# Substitutions in a nanobody directed at a HalOD1 domain protein

The target is a HalOD1 output domain-containing protein from *Salinigranum*.

Target sequence: MADSDRHAVDGEPRQYSRDTTSPCSHAIVSAVATHLDCSPLDLEPLYLRVDPDALDALVDRQTGDTRTLSVSFGFAGCTVDADRHRIHVARDADTTLPDH

Starting nanobody, numbered sequentially along the chain: EVQLVESGGGLVQPGGSLRLSCAASGYTVSSRANGWYRQAPGKGREFVAAITRSGGTSYADSVKGRFTISRDNSKNTVYLQMNSLRAEDTAVYYCAAYTSQYGPPGYWGQGTQVTVSS

Modelled complex:
């Protein structure tokens, strides 16, 4: 059961629990779209920022002891920090919003 | 069937400007992300610019501040305005349409040659 973010506030950084049935790349797109209150189709393609297959292989195929690998990168005007369990999303100060 | 047809390429001096056009058919340019890629002789194809369904834009570092991607929904056309051109901008420029967040563009134009030479 993912923790509910019922106390979300516009613009504040948020953590999103991952659905264990989906790849990290898909979870990132979903989390950012939710964070920005838009369709995934409104986002820039994730492919422009990272190789999604490589990302999924790196994050989701960790053969882990106590260390958890995480990745951090810019995507869709946000800073994204992701690991096997959660996606942290923080909106950048100069994010351009749709004008429609 | 989706088709993308580029135009506007040509020969230009360093420091000059060109505007590339990409006429789309088979889909509405505002219904998905579109992009421009380029391929110089002997090199791989590289990303230049993209515009999202909502109008957000992204650029390769090598072209930021010089190139601008835009679209005109009434003409179903995507544009690339290229200013302050340099010899290293010489390439075939391809228009592209994304069909997924997670992979390379699914549709490509035939390309238009841009040559920057004194």

All structures and binding effects described here are computed predictions, not experimental measurements.

## Step 1: Position 53

The first substitution is R to Y at position 53, in CDR2. The arginine lies against target L41 and forms a salt bridge with target D42.

The variant is predicted to bind worse, so the starting design remains the parent. Tyrosine still reaches L41 but loses the salt bridge, which suggests that a positive charge is useful beside this acidic residue.

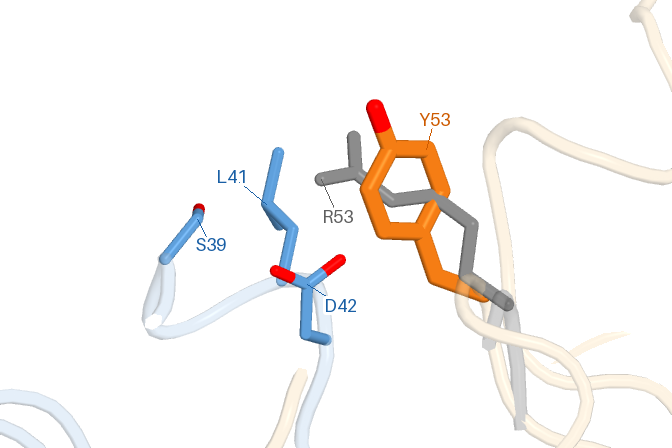
R to Y at position 53, with the old side chain in gray, the new one in orange and target S39, L41 and D42 in blue. Only one of the repeated predictions is pictured each time, with dashes for its possible hydrogen bonds; the discussion ignores those that don't recur across predictions.

## Step 2: Position 104

The substitution P to L at position 104 replaces a CDR3 proline that rests on target Y47.

The variant ranks far lower and is discarded. The model cannot place it reliably on the target, so its contacts are unknown. Proline restricts the backbone, and that restraint may help shape CDR3.

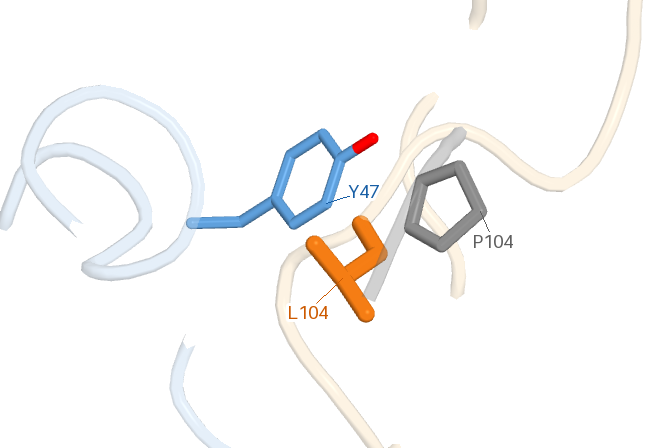
P to L at position 104 beside target Y47, with the variant overlaid on the parent's pose.

## Step 3: Position 58

In CDR2, S to V at position 58 removes a hydroxyl that hydrogen-bonds to target E44.

The modelled interface improves, and this variant becomes the parent. Valine packs against both E44 and L48 of the target. Covering nonpolar surface is probably worth more here than a hydrogen bond that must compete with water.

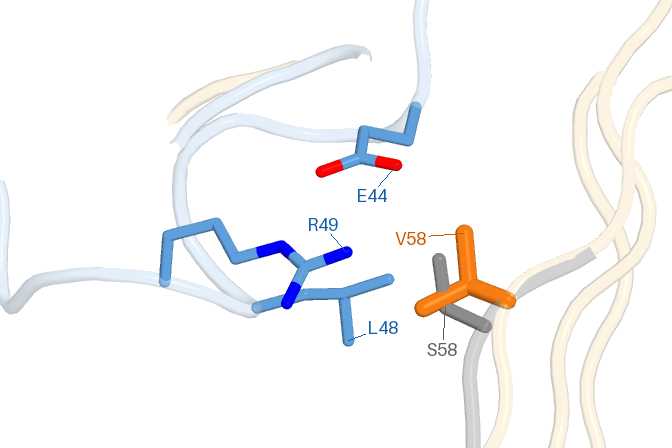
S to V at position 58, with target E44, L48 and R49.

## Step 4: Positions 33, 98 and 104

This step combines A to V at position 33, Y to L at position 98 and P to H at position 104. In the parent, A33 of CDR1 touches target P45, Y98 of CDR3 covers target P45 and L48, and P104 meets target Y47.

The result is far inferior by the score and is dropped. No dependable binding pose emerges. Losing the proline is a plausible cause, given step 2, but the other substitutions may also contribute.

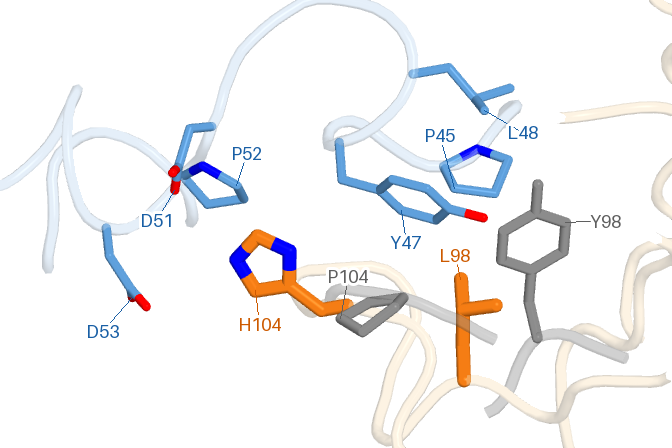
Y to L at position 98 and P to H at position 104, near target P45, Y47 and L48.

## Step 5: Positions 54, 55, 98 and 102

CDR2 receives S to K at position 54 and G to H at position 55, while CDR3 receives Y to W at position 98 and Y to F at position 102. S54 touches target D42 and hydrogen-bonds to its backbone, and G55 has no lasting contact. Y98 covers target P45 and L48, and Y102 sits among target S25, H26, V29, L46 and P52.

The combination is predicted to bind better and becomes the parent. K54 trades the hydrogen bond for a salt bridge with D42, and H55 makes no steady contact. W98 and F102 keep their predecessors' partners. The added charge, the broader tryptophan ring and the less polar phenylalanine could each help, but their effects cannot be separated.

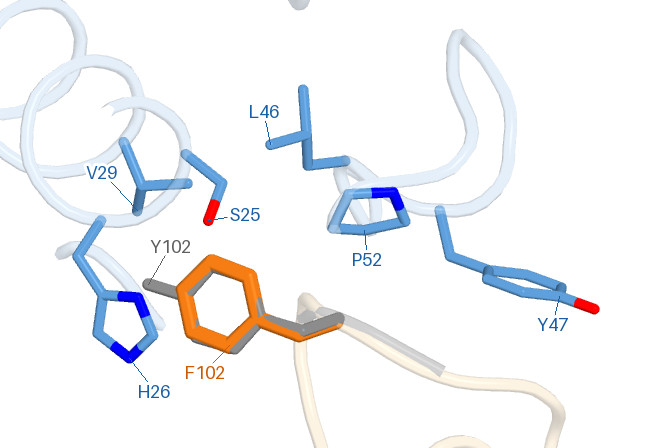
Y to F at position 102, with target S25, H26, V29, L46 and P52.

## Step 6: Position 101

The next substitution is Q to M at position 101, in CDR3. The glutamine packs against target V29 and P45 and hydrogen-bonds to the backbone of target P40, L43, E44 and L46. Its own main chain pairs with that of target L46 and Y47.

The ranking is essentially unchanged, and the parent is kept. Methionine gives up the side-chain hydrogen bonds but retains the main-chain pairing and packs against V29, L43 and P45. Binder R53 also loses its packing on target D42. A flexible nonpolar chain of similar length apparently makes up for the missing polar bonds.

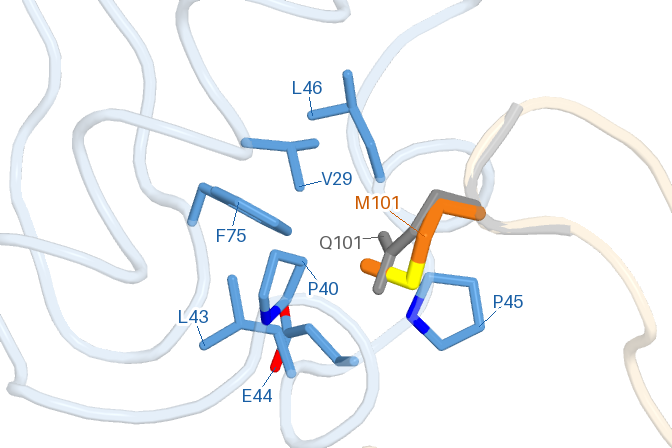
Q to M at position 101, with target V29, P40, L43, E44, P45 and L46.

## Step 7: Positions 52, 53 and 57

This step makes T to S at position 52, R to K at position 53 and T to D at position 57, all in CDR2. T52 lies against target L43 and E44. R53 touches target L41 and D42, forming a salt bridge with the latter, and T57 has no regular partner.

The variant ranks higher, and all three substitutions pass into the new parent. S52 hydrogen-bonds to the backbone of E44, K53 packs on D42 and pairs with its main chain, and D57 still has no steady contact. Binder K54 exchanges its salt bridge for main-chain pairing with D42 and reaches target C38, while binder H55 meets target A76.

The loop seems to settle into a better backbone fit, though no single substitution can be credited. Positive charge remains near D42, but the salt bridges themselves appear dispensable.

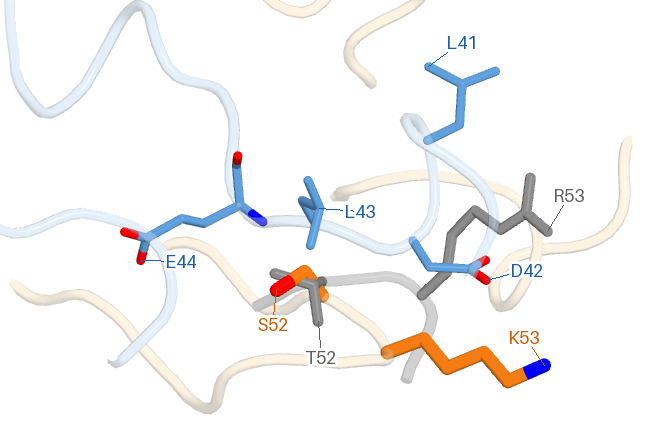
R to K at position 53 and T to S at position 52, with target L41, D42, L43 and E44.

## Step 8: Positions 32, 102 and 103

The substitutions are R to Y at position 32, F to L at position 102 and G to D at position 103. R32 of CDR1 only grazes target L41, and G103 of CDR3 only grazes target Y47. F102 occupies the site formed by target S25, H26, V29, L46 and P52.

The modelled interface deteriorates sharply, so the parent stays. Y32 packs against L41 and D103 remains marginal, while L102 falls short of V29. Binder Q101 gains contact with target P40 but loses its side-chain bond to the backbone of L46. Poorer filling at position 102 may matter, as may the loss of glycine.

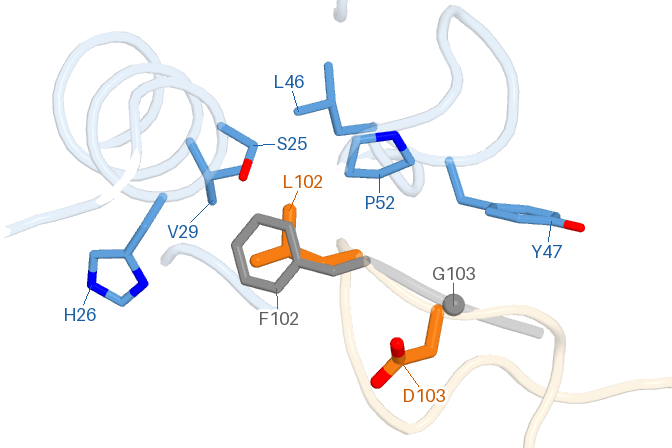
F to L at position 102 and G to D at position 103, with target S25, H26, V29, L46, Y47 and P52.

## Step 9: Positions 52, 98, 101 and 102

This step joins S to F at position 52, W to F at position 98, Q to P at position 101 and F to Y at position 102. S52 bonds to the backbone of target E44, and W98 covers target P45 and L48. Q101 bonds along the target backbone from P40 to Y47, and F102 sits between target H26 and P52.

Predicted binding is much worse, and the variant is set aside. F52 packs on E44, P45 and L48 but loses the hydrogen bond, and F98 keeps the same partners. P101 retains only the main-chain bond to L46 from the polar network. Y102 pairs with the backbone of Y47 but leaves S25, L46 and P52.

Binder K54 regains its salt bridge with target D42 while losing the main-chain pairing. Since tyrosine fits position 102 in the starting design, its displacement probably reflects the accompanying substitutions.

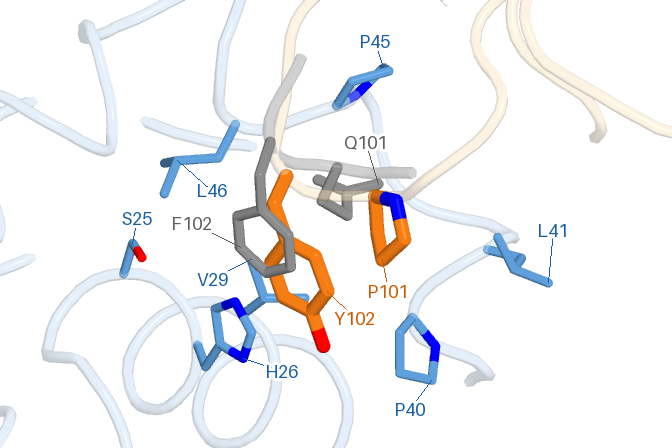
Q to P at position 101 and F to Y at position 102, with target H26, V29, P40, L41 and L46.

## Step 10: Position 50

In CDR2, A to V at position 50 enlarges a residue that only brushes target L48.

The variant scores about level with the parent, which is retained. Valine does pack against L48, but binder F47 and W98 already contact that leucine, so further coverage may add little.

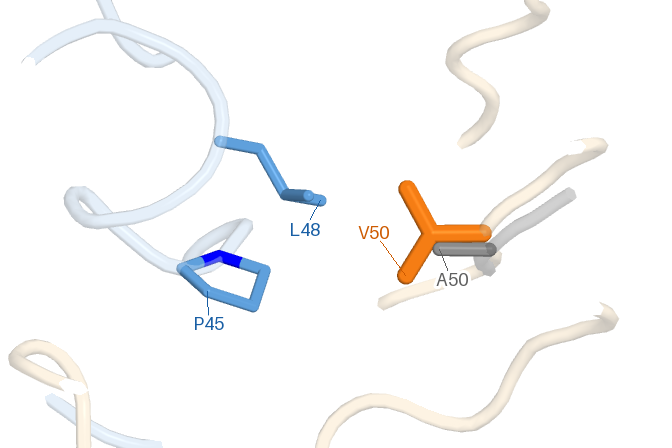
A to V at position 50, with target P45 and L48.

## Step 11: Position 31

The substitution S to N at position 31 affects a CDR1 residue in faint contact with target L41.

Predicted binding hardly changes, and the parent stands. Asparagine is just as marginal a contact, as might be expected for an exchange of small polar residues at the rim.

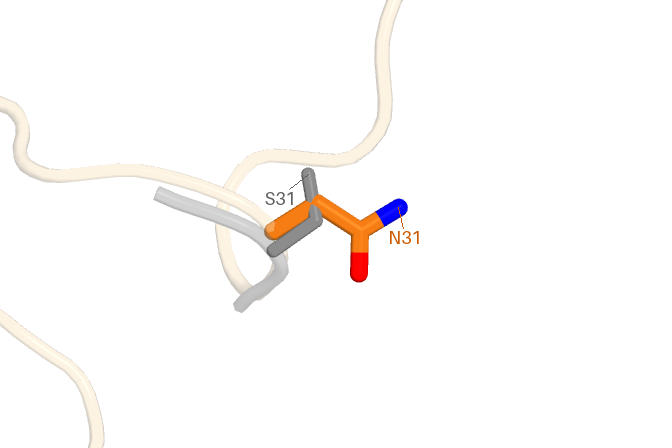
S to N at position 31, with no target residue near enough to be drawn.

## Step 12: Positions 32, 100 and 102

Here R to Q at position 32 accompanies S to M at position 100 and F to S at position 102. R32 skims target L41, S100 of CDR3 has no stable contact, and F102 packs against target V29, L46 and their neighbours.

The design ranks far below the parent and is not kept. Its position on the target is uncertain. Serine is too small to replace a phenyl ring, making it the likeliest cause, although it is not tested alone.

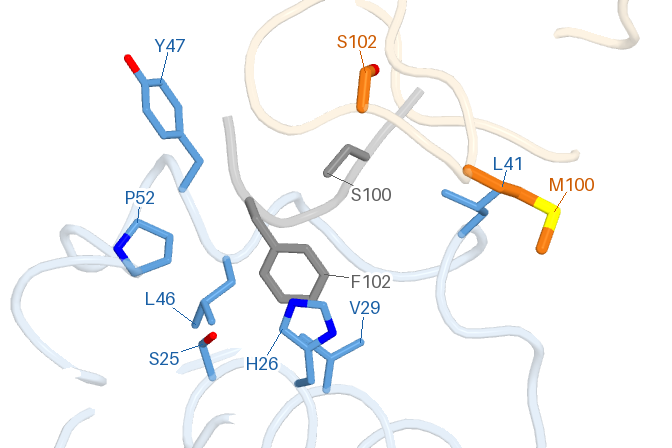
F to S at position 102 and S to M at position 100, overlaid on the parent's pose near target H26, V29, L41 and L46.

## Step 13: Position 98

The single substitution W to I at position 98 removes the ring covering target P45 and L48.

By the score, the variant is far inferior, and tryptophan stays. The model finds no trustworthy pose. Isoleucine is hydrophobic but smaller and branched, so this position probably needs the broad, flat face that tyrosine and tryptophan offer.

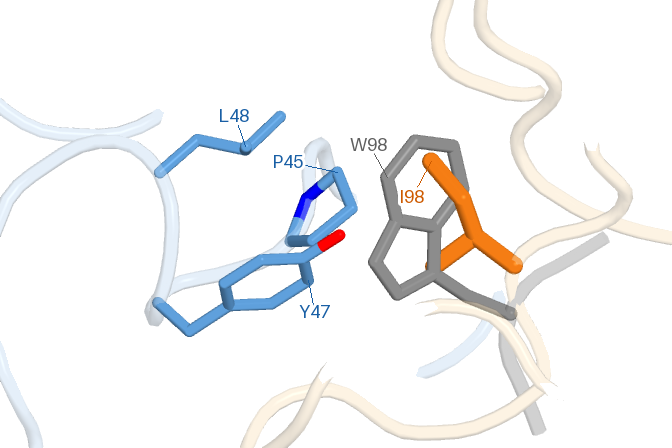
W to I at position 98, with target P45, Y47 and L48.

## Step 14: Positions 53, 98, 102 and 103

This variant carries K to L at position 53, W to F at position 98, F to L at position 102 and G to M at position 103. K53 pairs with target D42, W98 lies over target P45 and L48, F102 reaches target V29 and its surroundings, and G103 is at the edge of target Y47.

The modelled interface deteriorates greatly, leaving the parent in place. L53, F98 and M103 keep the old contacts, but L102 misses V29. Binder Q101 again gains target P40 and loses its side-chain bond to L46. The resemblance to step 8 points to positions 102 and 103, without clearing the other substitutions.

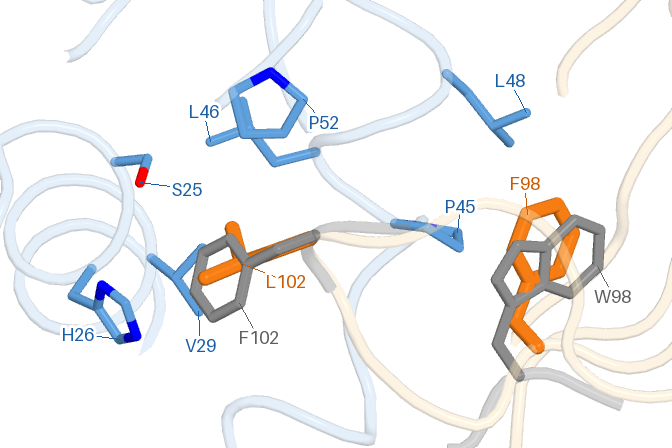
F to L at position 102 and W to F at position 98, with target H26, V29, P45, L46 and L48.

## Step 15: Position 103

The substitution G to I at position 103 adds a side chain to a residue that scarcely meets target Y47.

This variant is predicted to bind far worse and is discarded. It has no reliable pose, and the parent's slight contact does not explain the loss. Glycine may permit a tight fit or a backbone turn that isoleucine cannot match.

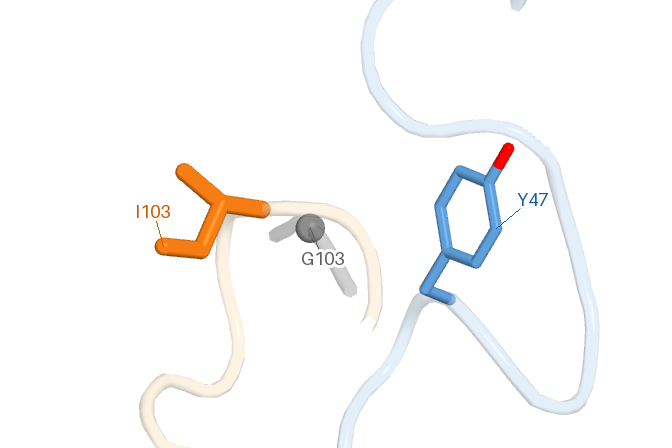
G to I at position 103, beside target Y47.

## Step 16: Positions 101, 102 and 103

Adjacent CDR3 residues change together: Q to P at position 101, F to L at position 102 and G to S at position 103. Q101 bonds to the backbone of target P40, L43, E44 and L46, F102 spans the site from target S25 to P52, and G103 brushes target Y47.

The ranking falls steeply, and the parent is unchanged. P101 keeps the packing and main-chain pairing but lacks the side-chain hydrogen bonds. L102 loses L46 and P52, and S103 stays peripheral. Because methionine also lacks those bonds without penalty, altered loop shape or thinner packing is the likelier explanation.

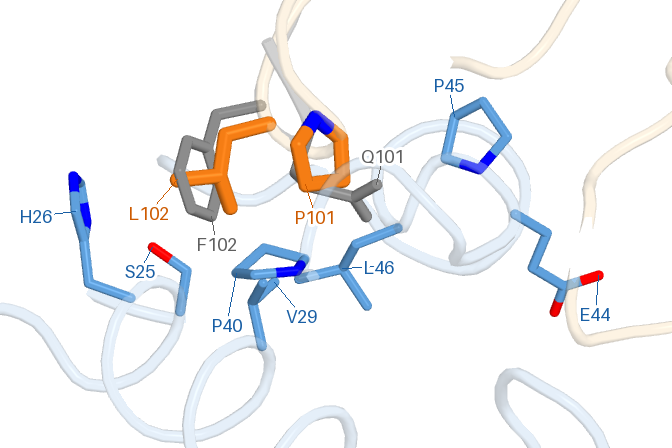
Q to P at position 101 and F to L at position 102, with target S25, H26, V29, P40, P45 and L46.

## Step 17: Position 101

The substitution Q to Y at position 101 replaces the side chain that lies between target V29 and P45 and bonds to the surrounding backbone.

The variant is greatly inferior by the score, so glutamine remains. No convincing pose is obtained. A space that accepts slender glutamine or methionine is probably too narrow for a rigid ring.

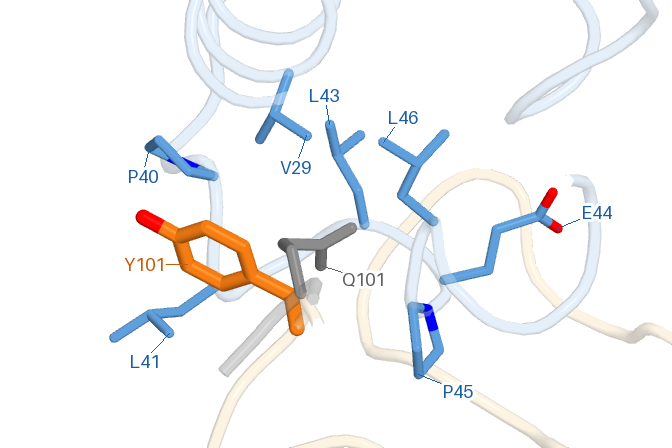
Q to Y at position 101, with target V29, P40, L43, P45 and L46.

## Step 18: Position 102

With F to K at position 102, a charged chain replaces the ring that contacts target S25, H26, V29, L46 and P52.

Binding is predicted to be much worse, and the substitution is dropped. Lysine keeps only P52 and forms a salt bridge with target D56. That ion pair apparently cannot repay the loss of packing at a largely nonpolar site.

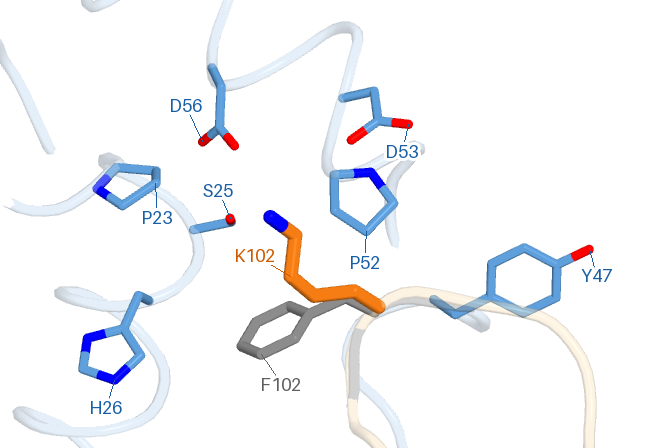
F to K at position 102, with target S25, H26, P52 and D56.

## Step 19: Position 102

The substitution F to R at position 102 replaces the same ring, set against target S25, H26, V29, L46 and P52.

The variant ranks far lower, and the parent is retained. Arginine touches P52, hydrogen-bonds to S25 and forms salt bridges with target D53 and D56, while binder S52 gains contact with target L43. Like lysine, it abandons H26, V29 and L46, which suggests that filling this site matters more than matching nearby charges.

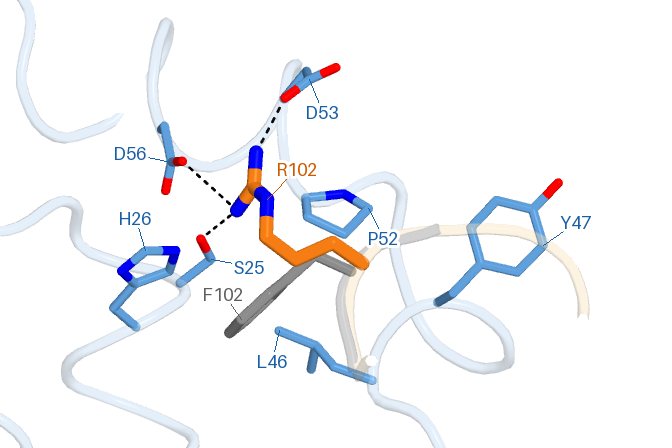
F to R at position 102, with target S25, H26, L46, P52, D53 and D56.

## What the predictions favor for this target

The best design is the parent established in step 7, carrying the substitutions from steps 3, 5 and 7. It ranks far above the starting nanobody, and its interface is modelled with confidence.

Final sequence: EVQLVESGGGLVQPGGSLRLSCAASGYTVSSRANGWYRQAPGKGREFVAAISKKHGDVYADSVKGRFTISRDNSKNTVYLQMNSLRAEDTAVYYCAAWTSQFGPPGYWGQGTQVTVSS

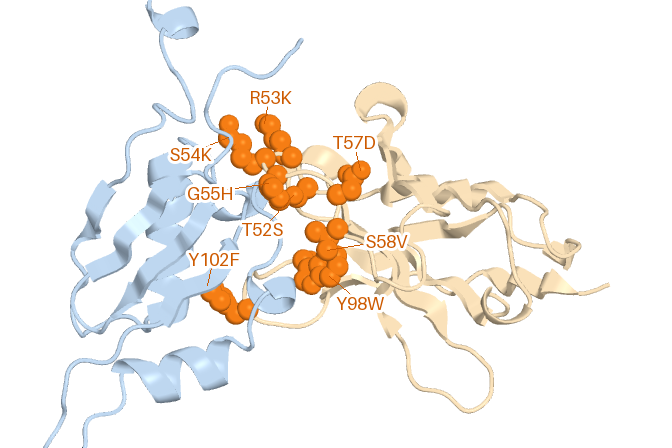
The whole final complex, with the target in pale blue, the binder in pale orange and the side chains that differ from the start as orange spheres.

CDR3 carries the core of the interface. The predictions favor a large aromatic residue at position 98 over target P45 and L48, a patch also contacted by binder A33 and F47. Position 101 suits a slender, flexible side chain, glutamine or methionine, with its main chain paired to target L46 and Y47. Position 102 suits an aromatic ring against target S25, H26, V29, L46 and P52. G103 and P104 are best preserved, probably for the shape they give the loop.

In CDR2, the favored arrangement follows the target's backbone. S52 bonds to target E44, and K53 and K54 pair with target D42 while keeping positive charge nearby. H55 packs on target A76 and bonds to the backbone of G77. These residues arrive in groups, so their individual worth is uncertain. Only valine at position 58, packed against target E44, is a gain tested alone.

The predictions argue against a ring at position 101, charged or smaller residues at position 102, aliphatic residues at position 98 and tyrosine at position 53. The conservative substitutions at positions 31 and 50 offer little. Salt bridges gained at the expense of aromatic packing are a poor trade on this surface.